# Substitutions in an antibody Fv directed at a Dialister DUF739 family protein

The target is a DUF739 family protein from Dialister.

Target sequence: MRGKERPKFKYDYLRGFIRENFETLANYASFLGISPSTLNDRLNGNTSFTQDDIYKTANFALDRKLTAAEVDLLFFNF

Starting Fv, numbered sequentially along each chain: VH: EVQLQQSGAELVRPGASVKLSCTASGFELLYKDIHWVKQRPEQGLEWIGRIMTDNGNTRYAPKFQDKATITADTSSNTAYLQLSSLTSEDTAVYYCTRVKAYGSRYLAYWGQGTTLTVSS VL: DIQMTQTTSSLSASLGDRVTISCRASQDISNKLNWYQQKPDGTVKLLIYYANKLQSGVPSRFSGSGSGTDYSLTISNLEQEDIATYFCQQSYSDVWTFGGGTKVEIK

All structures and binding outcomes described here are computed predictions, not experimental measurements.

Step 1. Heavy K32R replaces a CDR-H1 lysine that forms a salt bridge with target Asp63 and a hydrogen bond to the backbone of target Phe60. The modelled interface improves. Arg32 keeps both interactions and adds hydrogen bonds to the target backbone at Ala61 and Leu62, probably because its guanidinium group can donate to several carbonyls at once. This design becomes the current lead.

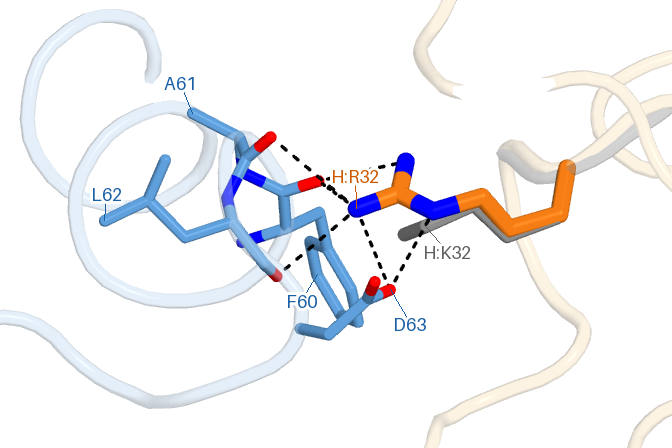
Heavy K32R beside target Phe60, Ala61, Leu62 and Asp63, with the old side chain in gray, the new one in orange and target residues in blue. Only one of the repeated predictions is pictured each time, with dashes for its possible hydrogen bonds; some don't hold up in repeat predictions, and the text doesn't count them.

Step 2. Heavy A101P alters a CDR-H3 alanine that only grazes target Asn21. By the model, the variant is less likely to bind, and Ala101 stays. The proline packs against target Asn21, Phe22 and Glu23, and heavy Glu28 meets target Phe60. However, hydrogen bonds disappear elsewhere: heavy Arg32 to the target Ala61 backbone, heavy Tyr102 to target Ser30, and heavy Ser104 to target Glu23. The rigid ring may shift the loop enough to outweigh the added packing.

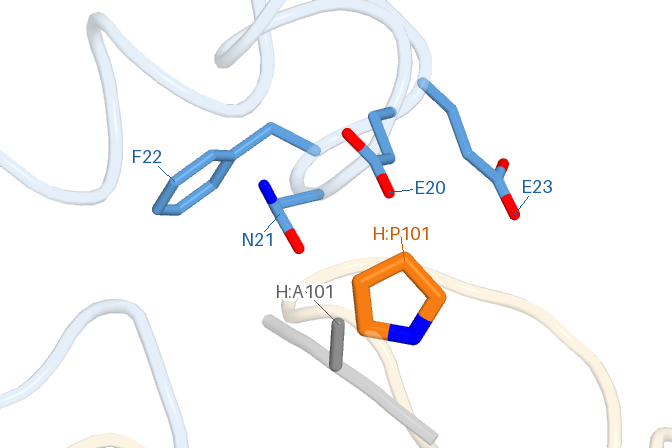
Heavy A101P with target Glu20, Asn21, Phe22 and Glu23.

Step 3. Heavy F27H changes a CDR-H1 phenylalanine that rests against target Asp63. The modelled interface is essentially unchanged, so the current lead stands. His27 packs on the same aspartate, suggesting that either flat ring can serve here. Elsewhere, heavy Glu28 gains contact with target Phe60, while heavy Ser104 loses its hydrogen bond to target Glu23.

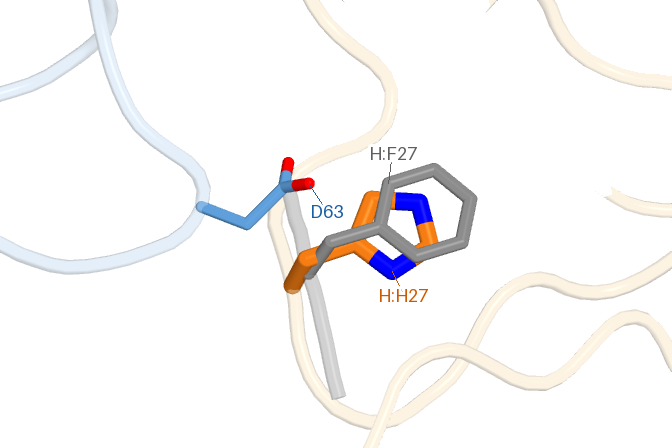
Heavy F27H with target Asp63.

Step 4. Heavy R98K/S104R changes two CDR-H3 residues: Arg98, which forms a salt bridge with target Asp63, and Ser104, which hydrogen-bonds to target Glu23. The modelled interface deteriorates sharply, and neither substitution is kept. Lys98 retains the salt bridge. Arg104 forms another with target Glu23, packs on it and Asn21, and bonds to the target backbone at Glu20 and Asn21. Heavy Glu28 gains contact with target Phe60, and only the bond from heavy Arg32 to target Ala61 is lost elsewhere. These contacts do not explain the decline, which cannot be assigned to either substitution alone.

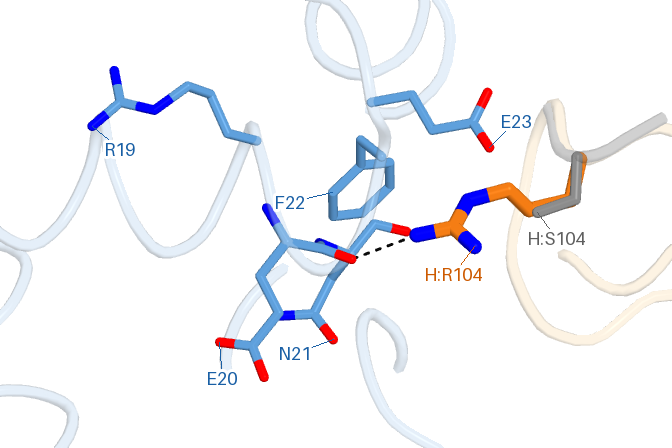
Heavy S104R with target residues Arg19 through Glu23.

Step 5. Heavy R98E reverses the charge of the arginine paired with target Asp63. The model rates this variant far less likely to bind, and Arg98 is retained. No reliable binding arrangement emerges, so new contacts cannot be described. Repulsion between the glutamate and the target aspartate, in place of a salt bridge, is a plausible cause.

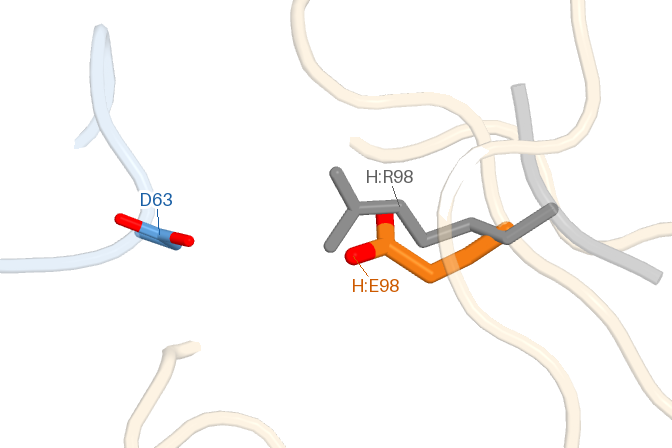
Heavy R98E with target Asp63.

Step 6. Heavy R32K is combined with light Q55N. Heavy Arg32 engages target Asp63 and the backbone from Phe60 to Leu62, whereas light Gln55, in CDR-L2, has no consistent target contact. The modelled interface deteriorates, and the pair is dropped. Lys32 keeps the salt bridge but only the Phe60 backbone bond, and light Asn55 also makes no lasting contact. Because this undoes the gain isolated in step 1, the lysine is the likelier cause.

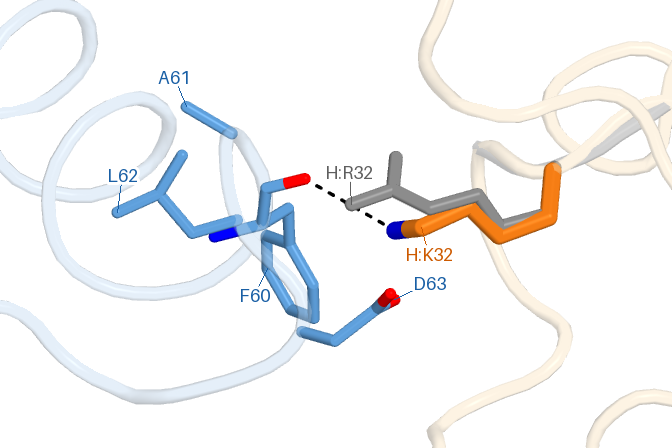
Heavy R32K with target Phe60, Ala61, Leu62 and Asp63.

Step 7. Heavy A101N returns to the alanine at the edge of target Asn21. The resulting design is more likely to bind, by the model, and becomes the current lead. Asn101 packs against target Asn21 with no contacts lost elsewhere. Unlike proline, it probably reaches this polar neighbor without constraining the CDR-H3 backbone.

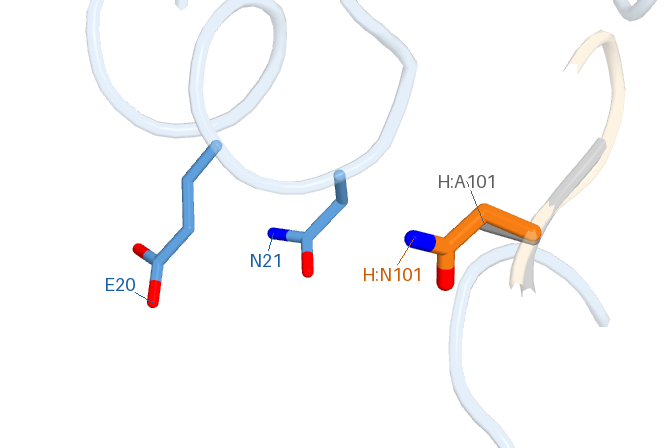
Heavy A101N with target Glu20 and Asn21.

Step 8. Heavy F27H/E28P changes adjacent CDR-H1 residues, of which Phe27 lies against target Asp63 and Glu28 has no stable contact. The modelled interface improves, and both substitutions enter the current lead. His27 packs on target Leu62 and Asp63 and hydrogen-bonds to the Leu62 backbone, while Pro28 packs on target Phe60. Heavy Lys100 gains a salt bridge with target Asp63 and heavy Asn101 a bond to the target Asn21 backbone, although heavy Ser104 loses its bond to target Glu23. F27H alone made little difference in an earlier background, so the proline may help position the histidine, but its own contribution is not isolated.

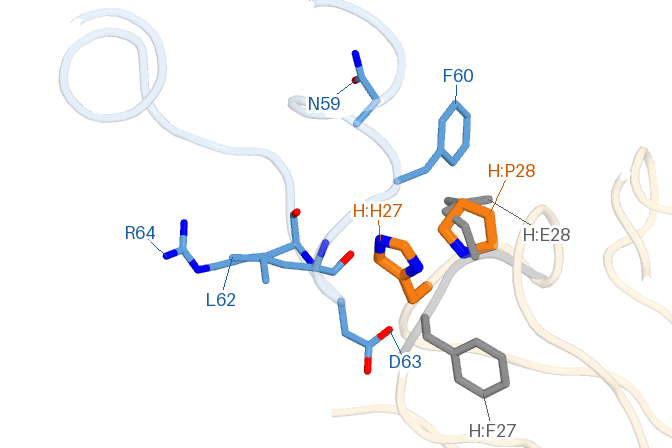
Heavy F27H/E28P with target Asn59, Phe60, Leu62, Asp63 and Arg64.

Step 9. Light Y50M replaces a CDR-L2 tyrosine that both packs on and hydrogen-bonds to target Glu23. The modelled interface deteriorates, so the tyrosine stays. Met50 scarcely reaches the glutamate, and heavy His27 stops packing on target Leu62. Methionine offers neither a hydroxyl for the carboxylate nor a broad ring to lie against, which probably accounts for the loss.

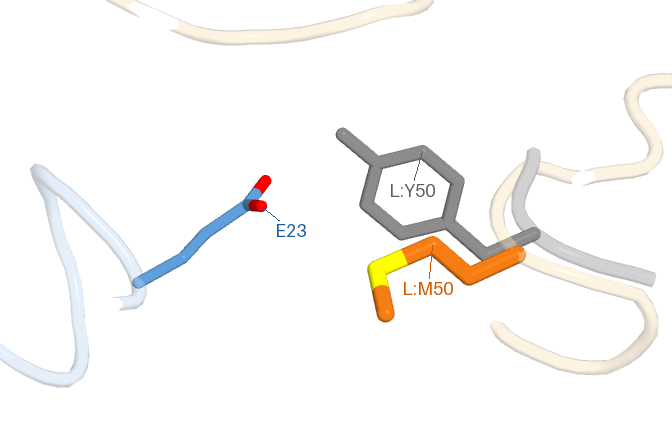
Light Y50M with target Glu23.

Step 10. Heavy R98N puts a short, neutral side chain in place of the arginine that bridges to target Asp63. Binding becomes much less likely, by the model, and the current lead is unchanged. Asn98 makes no persistent target contact. Heavy framework residue Val2 also separates from target Asp63, and heavy His27 loses both its interactions with target Leu62. The long, charged arginine thus appears to support the surrounding contacts as well as its own.

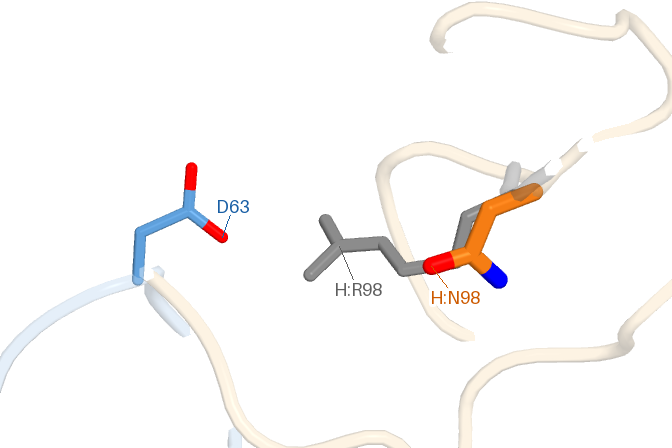
Heavy R98N with target Asp63.

Step 11. Heavy Y102K replaces a CDR-H3 tyrosine that, in the current lead, packs on target Phe22, Asn27, Ser30 and Phe31 and hydrogen-bonds to Ser30. The modelled interface deteriorates markedly, and the lysine is discarded. It packs only on target Ser30 and Phe31. Heavy Asn101 picks up target Phe22, but heavy His27 releases target Leu62 and heavy Lys100 loses its salt bridge. A slender, charged chain is probably a poor replacement for a ring on this partly aromatic surface.

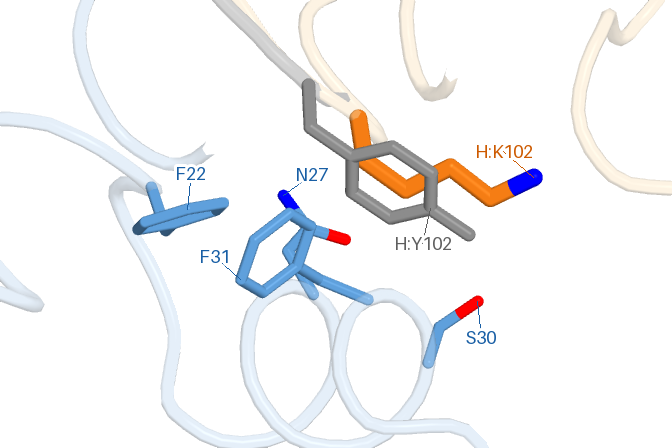
Heavy Y102K with target Phe22, Asn27, Ser30 and Phe31.

Step 12. Heavy Y102R/Y109K replaces the same tyrosine along with a second one in CDR-H3 that only brushes target Asp63. By the model, this design is less likely to bind, and it is not carried forward. Arg102 hydrogen-bonds to target Ser30, including its backbone, and packs on Ser30 and Phe31, but misses Phe22 and Asn27. Lys109 remains peripheral. Heavy Asn101 gains contacts with target Phe22 and Ala61, while heavy His27 packing on target Leu62, the heavy Arg32 bond to target Ala61 and the heavy Lys100 salt bridge are lost. The extra hydrogen bonding may not make up for the missing ring, though the two substitutions cannot be separated.

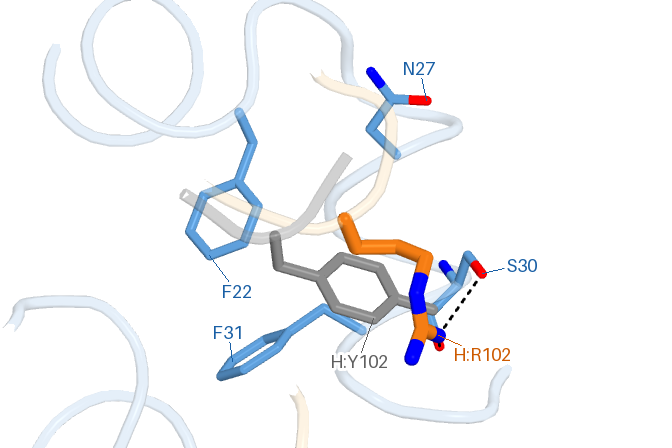
Heavy Y102R with target Phe22, Asn27, Ser30 and Phe31.

Step 13. Heavy Y102F removes only the hydroxyl through which the tyrosine bonds to target Ser30. The variant is about as likely to bind as the current lead, by the model, and Tyr102 remains. Phe102 lacks the hydrogen bond but still packs on target Phe22, Asn27, Ser30 and Phe31. The ring therefore appears to supply most of this position's value.

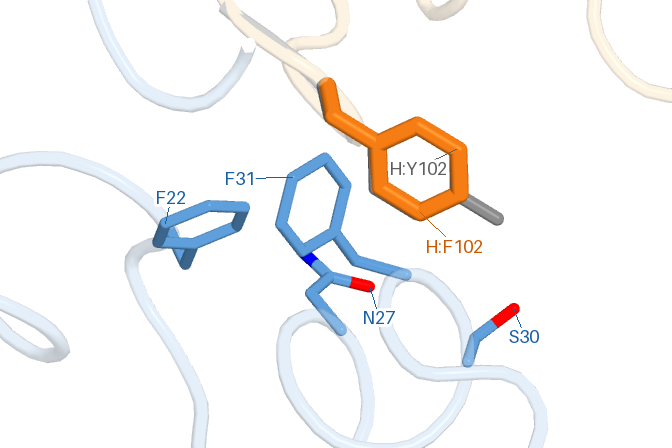
Heavy Y102F with target Phe22, Asn27, Ser30 and Phe31.

Step 14. Heavy Y102V exchanges the ring spanning those same target residues for a small, branched side chain. A large deterioration of the modelled interface follows, and the substitution is rejected. Val102 touches target Phe22 and Phe31 but not Asn27 or Ser30, and heavy Lys100 again loses target Asp63. Hydrophobicity alone seems insufficient without the reach and flat shape of the ring.

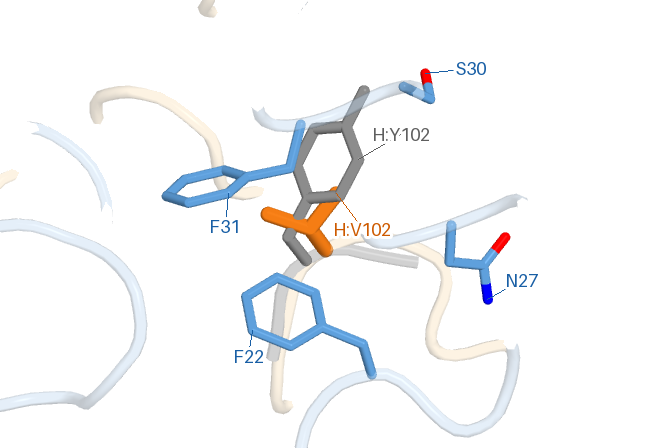
Heavy Y102V with target Phe22, Asn27, Ser30 and Phe31.

Step 15. Heavy Y31I changes a CDR-H1 tyrosine that packs on target Phe31, Lys56 and Phe60. The model finds the variant less likely to bind, so heavy Tyr31 is kept. The isoleucine contacts only target Phe60. Heavy His27 gains target Arg64, but both it and heavy Arg32 lose their interactions with target Leu62. The shorter side chain probably cannot span the two target phenylalanines, which may let CDR-H1 shift.

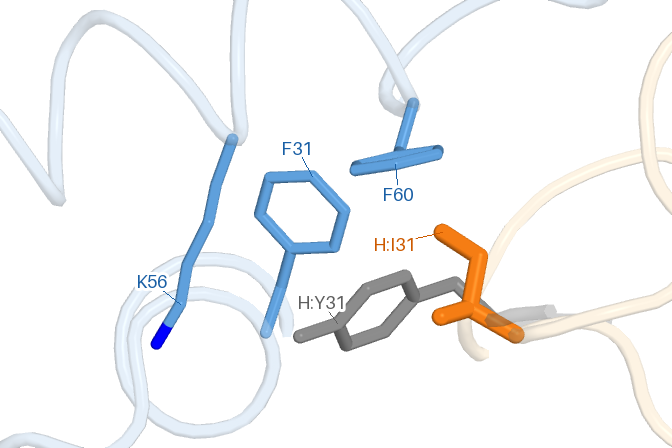
Heavy Y31I with target Phe31, Lys56 and Phe60.

Step 16. Heavy Y102W/S104E enlarges the ring lying on target Phe22, Asn27, Ser30 and Phe31 and replaces a serine now in marginal contact with target Glu23. The modelled interface deteriorates substantially, leaving the current lead in place. Trp102 still packs on target Phe22, Ser30 and Phe31 but loses Asn27 and the Ser30 hydrogen bond, and Glu104 only skims target Asn21. The heavy Lys100 salt bridge and the heavy Asn101 backbone bond also vanish. The indole may be too bulky, or the new negative charge may be unfavorable near target Glu23; this pairing cannot distinguish the two.

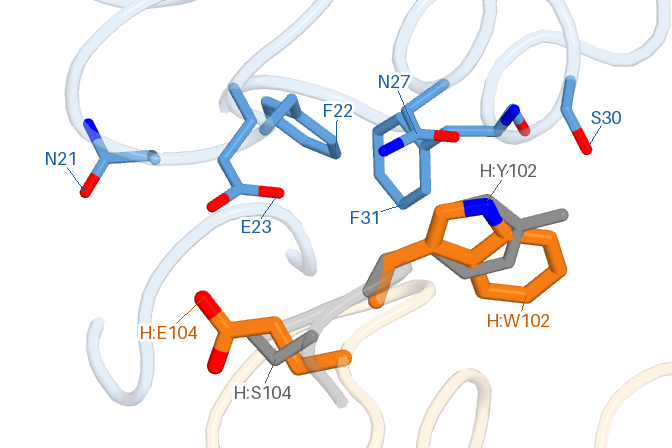
Heavy Y102W/S104E with target Asn21, Phe22, Glu23, Asn27, Ser30 and Phe31.

The best design overall is the one from step 8, carrying heavy F27H/E28P/K32R/A101N and an unchanged light chain. Its interface is predicted with confidence, and by the model it is far more likely to bind than the starting Fv.

Final Fv: VH: EVQLQQSGAELVRPGASVKLSCTASGHPLLYRDIHWVKQRPEQGLEWIGRIMTDNGNTRYAPKFQDKATITADTSSNTAYLQLSSLTSEDTAVYYCTRVKNYGSRYLAYWGQGTTLTVSS VL: DIQMTQTTSSLSASLGDRVTISCRASQDISNKLNWYQQKPDGTVKLLIYYANKLQSGVPSRFSGSGSGTDYSLTISNLEQEDIATYFCQQSYSDVWTFGGGTKVEIK

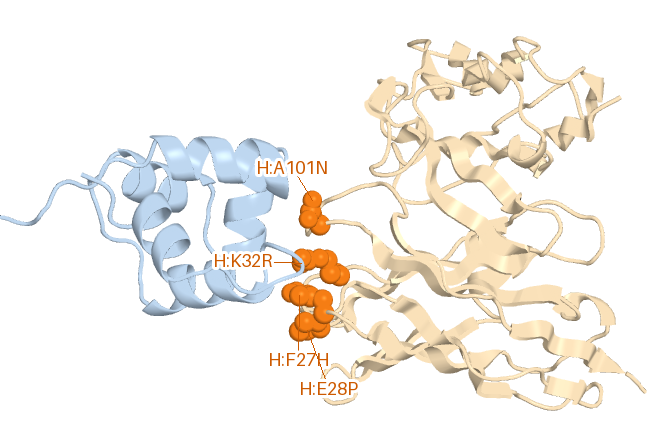
The final complex, with the target in pale blue, the Fv in pale orange and side chains that differ from the start as orange spheres.

The predictions favor a binder that surrounds target Asp63 with positive side chains, here heavy Arg32, Arg98 and Lys100. Arginine is preferred at heavy 32, where it also hydrogen-bonds to the loop backbone from target Phe60 to Leu62. It is likewise the best residue tried at heavy 98, where acidic and short neutral replacements are strongly disfavored. Heavy His27 and Pro28 together extend the contact over target Leu62 and Phe60.

On the neighboring helical surface, the predictions favor aromatic rings: tyrosine at heavy 31, across target Phe31, Lys56 and Phe60, and tyrosine or phenylalanine at heavy 102, over target Phe22, Asn27, Ser30 and Phe31. At the polar edge, heavy Asn101 suits target Asn21 and light Tyr50 suits target Glu23. The changes to avoid are aliphatic or charged replacements for these rings and proline at heavy 101. Both charged residues tried at heavy 104 belong to much poorer designs, although neither was tested alone.